Engineer: The target is the mRNA interferase YafQ from Polynucleobacter.

Target sequence: MLVPITSTQYGKDFKRIVQSPKFNHSEYLVVLSLLIAGKALPAKYTNHSLIGTYKDFWDCHITNDCVLIYRIIEKELYLVRIGTHSEVFKK

Starting minibinder: QKSFEPYFNGKEKGNPAAQAIELALRVAAEFQPAKENKKIKKFEEKVKKGELKGLDLEDPEAIKKLVN

Backbone model:
Amino acid sequence: MLVPITSTQYGKDFKRIVQSPKFNHSEYLVVLSLLIAGKALPAKYTNHSLIGTYKDFWDCHITNDCVLIYRIIEKELYLVRIGTHSEVFKK
Amino acid sequence: QKSFEPYFNGKEKGNPAAQAIELALRVAAEFQPAKENKKIKKFEEKVKKGELKGLDLEDPEAIKKLVN
Repeated sequence: MLVPITSTQYGKDFKRIVQSPKFNHSEYLVVLSLLIAGKALPAKYTNHSLIGTYKDFWDCHITNDCVLIYRIIEKELYLVRIGTHSEVFKK
Repeated sequence: QKSFEPYFNGKEKGNPAAQAIELALRVAAEFQPAKENKKIKKFEEKVKKGELKGLDLEDPEAIKKLVN
């Protein structure tokens, strides 16, 4: 079982997206529960590793409109970003 | 940065599935405390009623029933 760790940026991201009418709270809790339990995500969440700036990070789609960026180091689950694709990857 | 170590192990050997779901609820509650604290209490009542019996964490719909 992994220990969740949130960054300041993740907190800002979450406060923003949780107010969106498109945010699906149940799907978020499913994904987070599975990650904390150290379980593989079902295919519907399209979990995949990232390259470039986010090398060694993972991207999963809680919903089509909601991306979660996370990283696992030993027994810690780092919750890095959450939001729309444009919000998470925007420059 | 905030670490969410497990808050409780229960009075007996803890249920790993229940612990994972509770931690997920507590992460959400950090940023929406009033609403999510109600969900945590609801979840704890479901655990006391034995609703995690036979829970398959690889079944998203089973998890959704417990957290709604």

Analyst: Every structure and every shift in binding discussed here is a computed prediction rather than a measurement.

Engineer: What does L57->I do? This binder loop residue only grazes the target's L34 and A37.

Analyst: It is predicted to be advantageous, giving the best design so far. Binder I57 rests against target K39, binder E58 gains a salt bridge to that lysine, and binder L23 reaches target M1. The branched side chain may position the loop better.

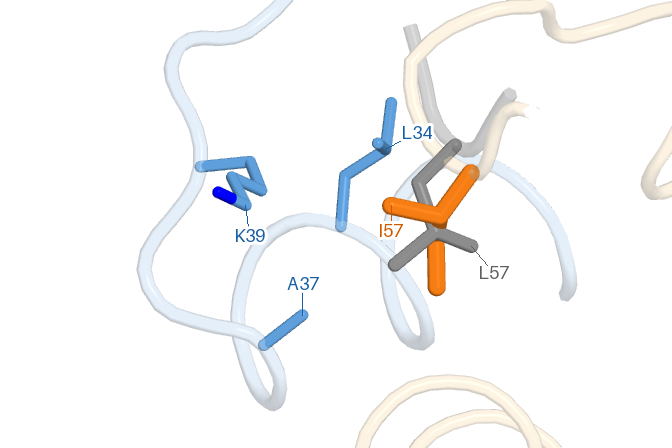
L57->I near target L34, A37 and K39, with the old side chain gray, the new one orange and target residues blue. In every panel, a dashed line is a polar contact in that particular model; the text follows the consensus of the predictions, so the two can differ.

Engineer: What about F31->Y with E58->D? Binder F31, in helix 2, lies against target T6, Y10, G11, F14 and K15, while E58 makes that salt bridge.

Analyst: The pair is predicted to be tolerated, with no gain, and is not kept. The tyrosine preserves the ring's contacts and hydrogen-bonds to target T6, but the shorter aspartate loses the bridge. The effects may cancel.

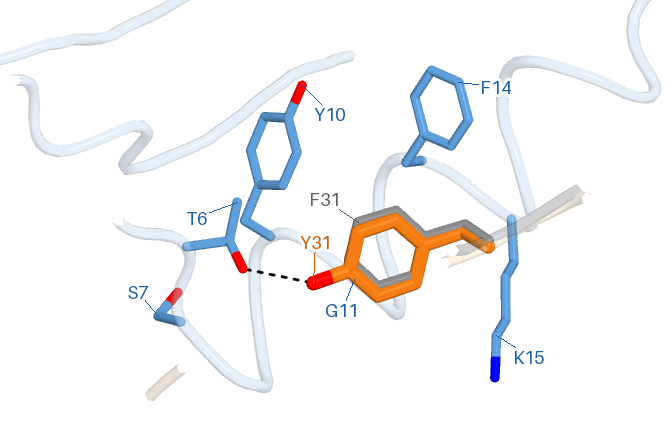
F31->Y among target T6, Y10, G11, F14 and K15.

Engineer: And A20->I, E58->K and K64->E? Binder A20 in helix 2 touches target I36 and A37. Binder E58 and helix 4's K64 pair with target K39 and E27, respectively.

Analyst: This mutant is predicted to be damaging. The isoleucine adds target S33, but both salt bridges disappear. Reversing the charges is a plausible cause, though no change is isolated.

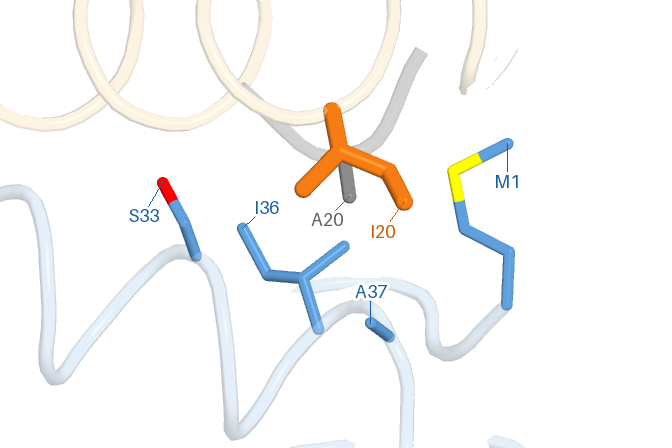
A20->I beside target S33, I36 and A37.

Engineer: In binder helix 4, I63 sits on target V30, S33 and L34. How does I63->W fare?

Analyst: Tryptophan is predicted to be damaging. It loses target L34, and the salt bridge to target K39 goes too. The ring is probably too bulky here.

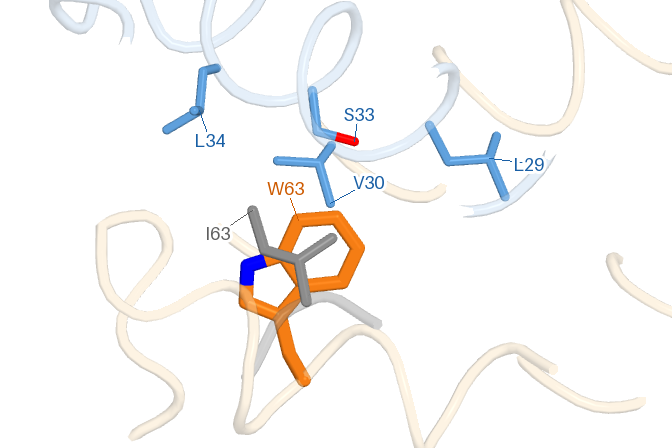
I63->W with target L29, V30, S33 and L34.

Engineer: What of L23->I, where binder helix 2 meets target M1 and I36?

Analyst: It is predicted to be tolerated, leaving the best design so far unchanged. Isoleucine holds target I36 and trades M1 for P4, apparently an even hydrophobic exchange.

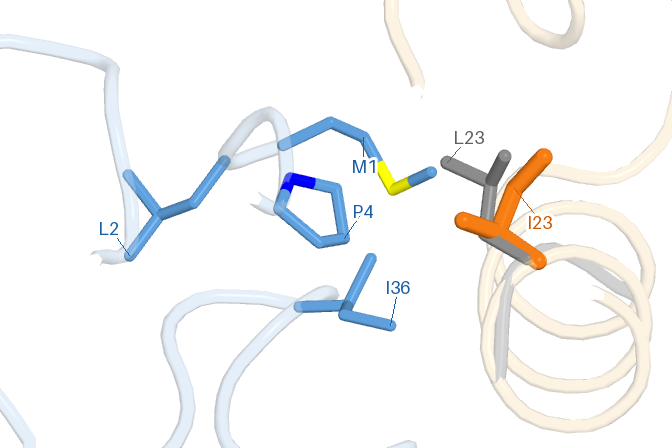
L23->I near target M1, P4 and I36.

Engineer: How about S3->F with A28->K? Binder loop residue S3 skims target V3, P4 and I5, and A28 in helix 2 hardly reaches target F14, H25, Y28 and L29.

Analyst: Together they are predicted to be damaging. The phenylalanine touches target I5. The lysine contacts all four of its neighbours and hydrogen-bonds to target H25, while binder E36 loses its own bond there. Burying a charge may cost more than those contacts return.

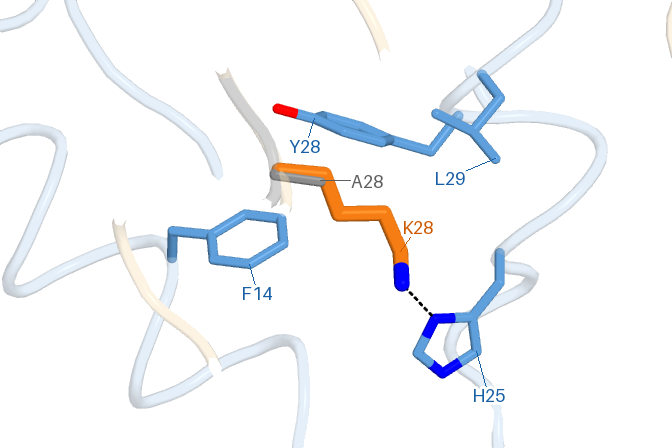
A28->K among target F14, H25, Y28 and L29.

Engineer: And V27->M with I57->Y? Binder V27 in helix 2 touches target P4 and L32, and binder I57 touches target K39.

Analyst: The combination is predicted to be damaging. Methionine keeps the same partners. Tyrosine adds target L34 and A37, but binder E58 parts from target K39. The loop may shift, although either change could be responsible.

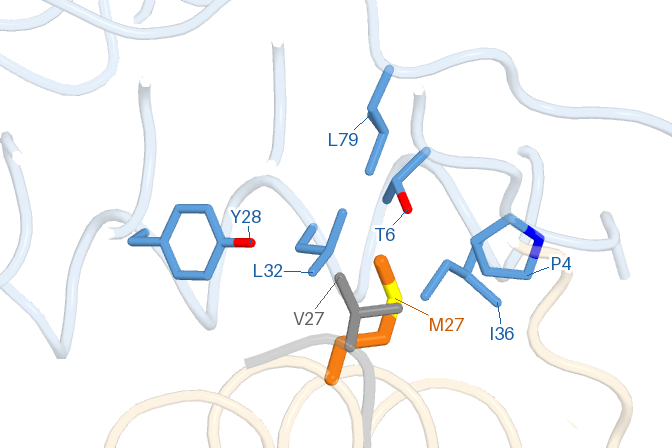
V27->M near target P4, L32 and I36.

Engineer: Take I21->T, L25->W and F31->M, all in binder helix 2. The first brushes target S33, the second rests on target L29, and the third covers the patch around target F14.

Analyst: This is predicted to be severely damaging. Threonine hydrogen-bonds to target S33 and tryptophan stays on L29, but methionine retains only target G11 and F14. Losing the aromatic ring is a likely contributor.

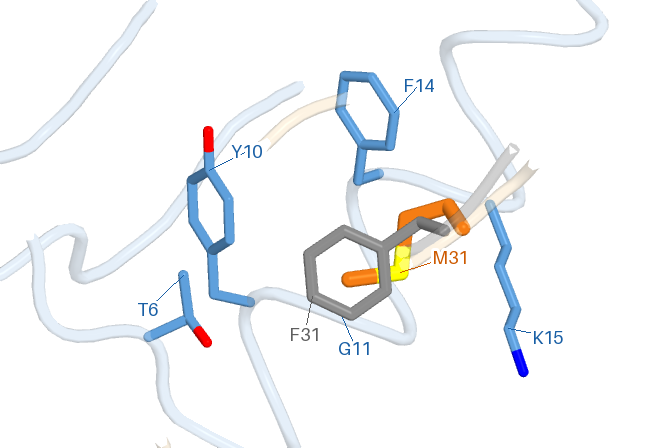
F31->M with target T6, Y10, G11, F14 and K15.

Engineer: Binder P60, in helix 4, contacts target V30 and P42. What happens with P60->F?

Analyst: It is predicted to be damaging. The ring adds target L34, while binder I63 loses that contact and binder E58 loses its salt bridge. The larger residue seems to displace its neighbours.

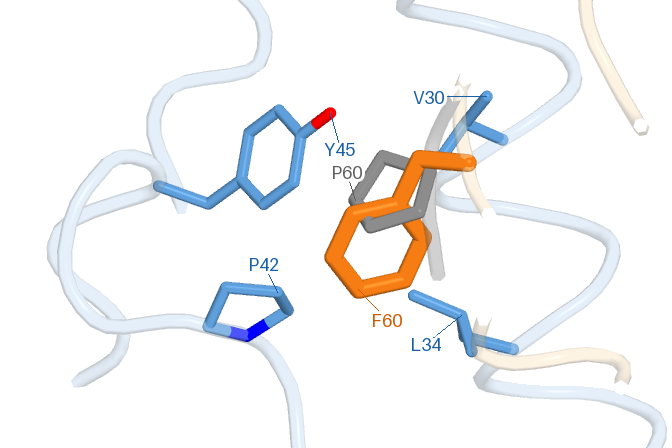
P60->F beside target V30, L34, P42 and Y45.

Engineer: What about Q19->R, I63->F and N68->D? Binder Q19 in helix 2 touches target M1, binder I63 covers target V30, S33 and L34, and the binder's terminal N68 hydrogen-bonds to target S26.

Analyst: The mutant is predicted to be damaging. Arginine and aspartate preserve the old contacts, while phenylalanine swaps target L34 for L29. As with tryptophan, a ring may fit poorly there, though its effect is not isolated.

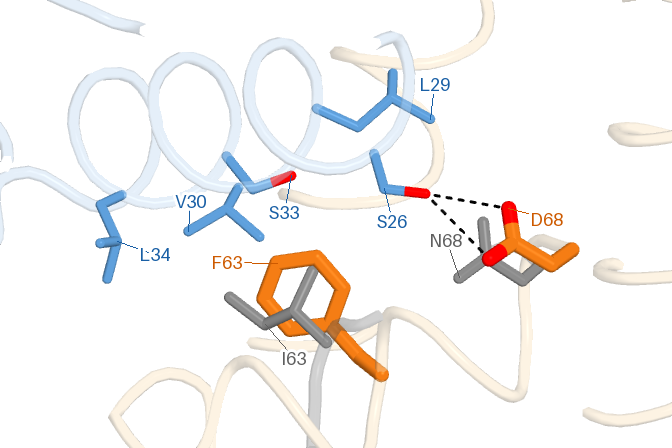
I63->F and N68->D with target S26, L29, V30, S33 and L34.

Engineer: And E5->I with F31->I? Binder E5 in helix 1 grazes target V3, and binder F31 spans the patch from target T6 to K15.

Analyst: These changes are predicted to be damaging. Binder I5 finds no lasting partner, and binder I31 misses target T6, suggesting that this patch needs a ring's reach.

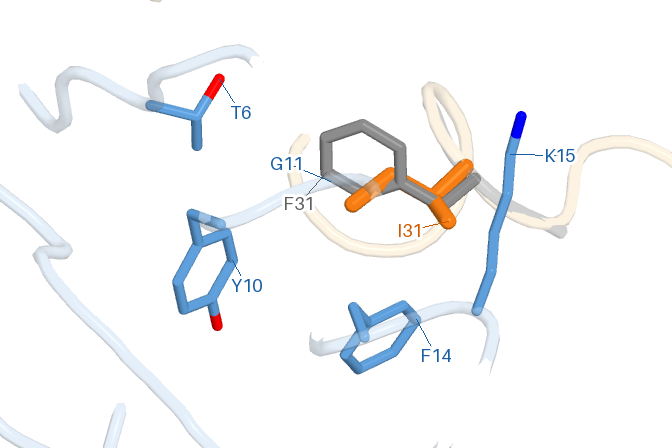
F31->I among target T6, Y10, G11, F14 and K15.

Engineer: Binder loop residue F4 touches target P4 and T6, with a backbone hydrogen bond to P4. What does F4->W do?

Analyst: The larger ring is predicted to be damaging. The backbone bond survives, but contact with target T6 is lost, so phenylalanine probably fits more closely.

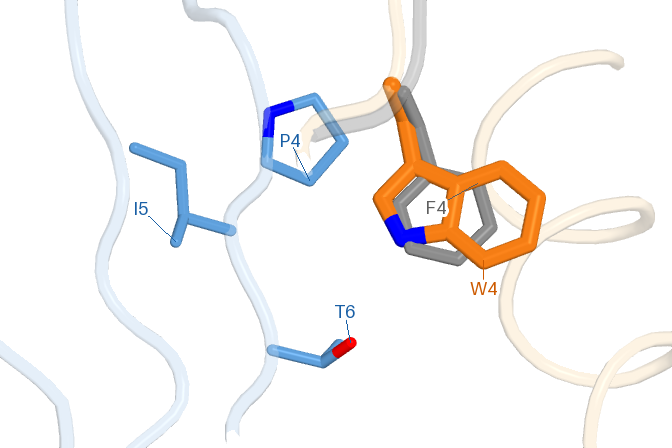
F4->W beside target P4, I5 and T6.

Engineer: How about E36->M with E58->D? Binder E36 in helix 3 hydrogen-bonds to target H25, and binder E58 bridges to target K39.

Analyst: The pair is predicted to be advantageous, and both enter the best design so far. Those two bonds vanish, yet methionine still touches target H25, which gains contact with binder K35 and a hydrogen bond with binder Q32. Since E58->D brings no gain in its earlier pairing, this rearrangement is the likelier explanation.

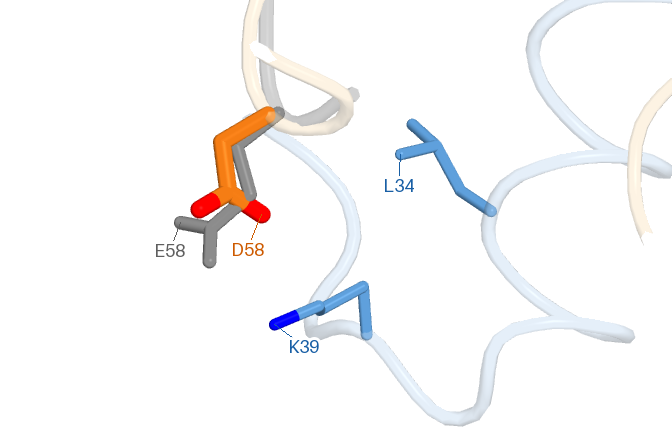
E58->D near target L34 and K39.

Engineer: What of F31->Y with N37->E? Binder F31 still covers the patch around target F14, and N37 in binder helix 3 has no stable target contact.

Analyst: This is predicted to be tolerated but no better, so neither is kept. The glutamate stays free of the target. Tyrosine again hydrogen-bonds to target T6, apparently for little benefit.

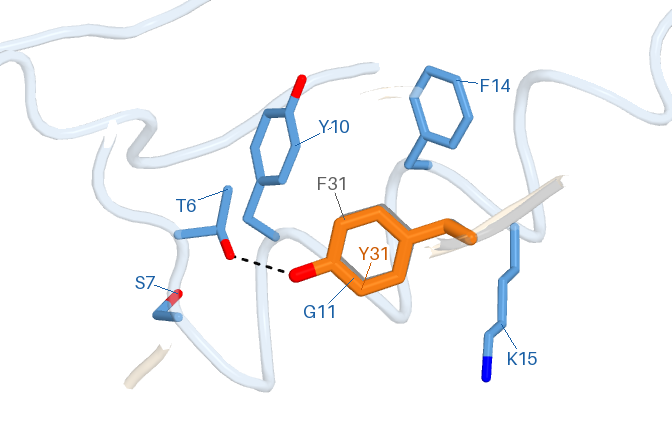
F31->Y with target T6, Y10, G11, F14 and K15.

Engineer: And K53->E, at a binder loop position with no lasting target partner?

Analyst: The reversal is predicted to be tolerated and is not carried forward. Glutamate also makes no stable contact, which probably explains the neutral result.

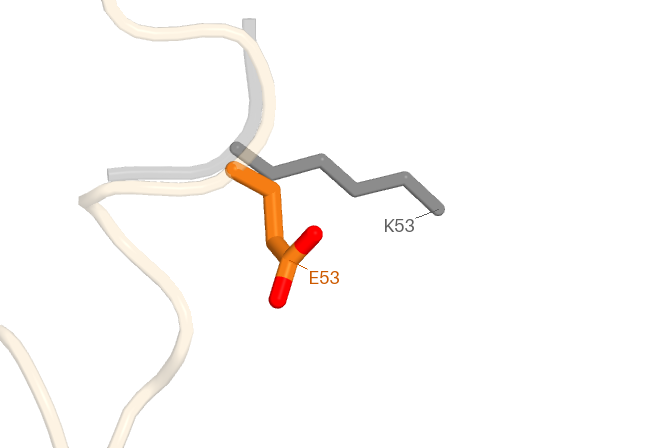
K53->E, with no target residue close enough to draw.

Engineer: Consider E5->A, F31->Y and L66->I. Binder E5 now rests on target V3, binder F31 occupies its usual patch, and L66 in binder helix 4 does not steadily touch the target.

Analyst: The trio is predicted to be advantageous and becomes the best design so far. Alanine only brushes target V3, tyrosine bonds to target T6, and isoleucine remains off the interface. Binder D58 now bridges to target K39, and binder M36 moves from target H25 to L29. These adjustments may help, but no single change can take the credit.

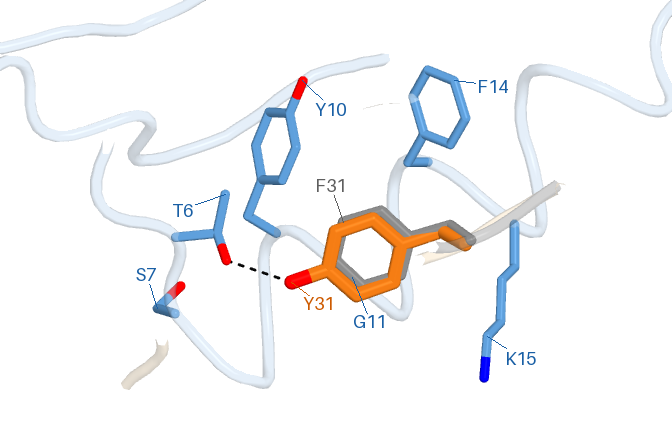
F31->Y near target T6, Y10, G11, F14 and K15.

Engineer: What about I21->L, A24->E and N68->H? In binder helix 2, I21 skims target S33 and A24 sits against target L32 and S33. Binder N68 bonds to target S26.

Analyst: This mutant is predicted to be severely damaging. It has no reliable modelled placement, so its contacts cannot be read. One possibility is that a charged glutamate cannot fit where alanine sits.

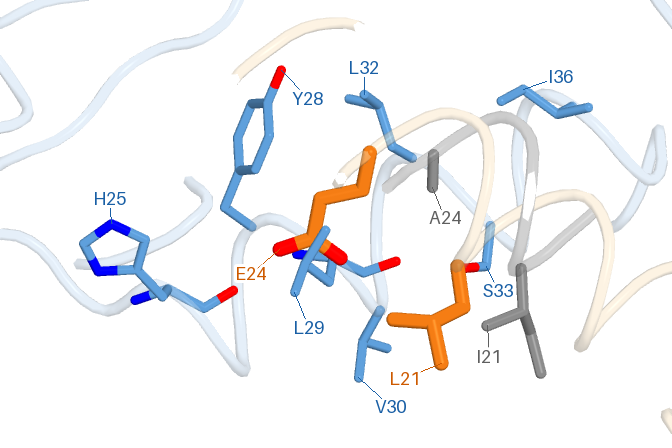
A24->E and I21->L, laid onto the earlier design's pose, near target L29, L32 and S33.

Engineer: And F4->N, Q19->W and Q32->W? Binder F4 holds target P4 and T6, binder Q19 touches target M1, and binder loop residue Q32 touches target V18 and bonds to H25.

Analyst: The set is predicted to be damaging. Binder W19 keeps target M1, and binder W32 adds target F14 and F23 but gives up the hydrogen bond. Asparagine loses the phenylalanine's contacts, including the backbone bond, which may loosen the binder's N-terminus.

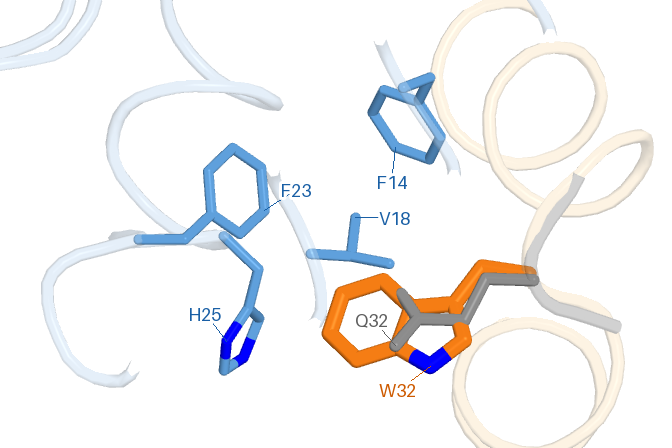
Q32->W among target F14, V18, F23 and H25.

Engineer: Which design is best overall?

Analyst: The one carrying E5->A, F31->Y, E36->M, L57->I, E58->D and L66->I. Together these are predicted to be strongly advantageous over the start, with a confidently modelled interface.

Final sequence: QKSFAPYFNGKEKGNPAAQAIELALRVAAEYQPAKMNKKIKKFEEKVKKGELKGLDIDDPEAIKKIVN

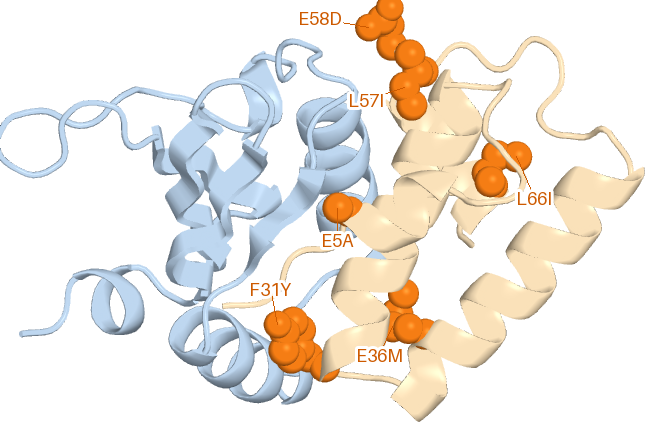
The final complex, with the target pale blue, the binder pale orange and side chains that differ from the start as orange spheres.

Engineer: What does this target want from a binder?

Analyst: The predictions favor phenylalanine at binder position 4, with its backbone bonded to target P4, and phenylalanine or tyrosine at 31, across target T6, Y10, G11, F14 and K15. Along binder helix 2, they favor keeping alanine at 20, 24 and 28 and valine at 27, though that evidence comes from combined changes. Leucine or isoleucine serves at 23.

Isoleucine suits binder 57, beside target K39, and binder 63, on target V30, S33 and L34, with proline at binder 60. The best design also places binder Q32 at target H25 and binder M36 on target L29, and pairs binder D58 and K64 with target K39 and E27.

The predictions disfavor tryptophan at binder 4 and bulky rings at 60 or 63. Less directly, they argue against removing the ring at 31, putting charges at 24 or 28, and reversing the charges at 58 and 64.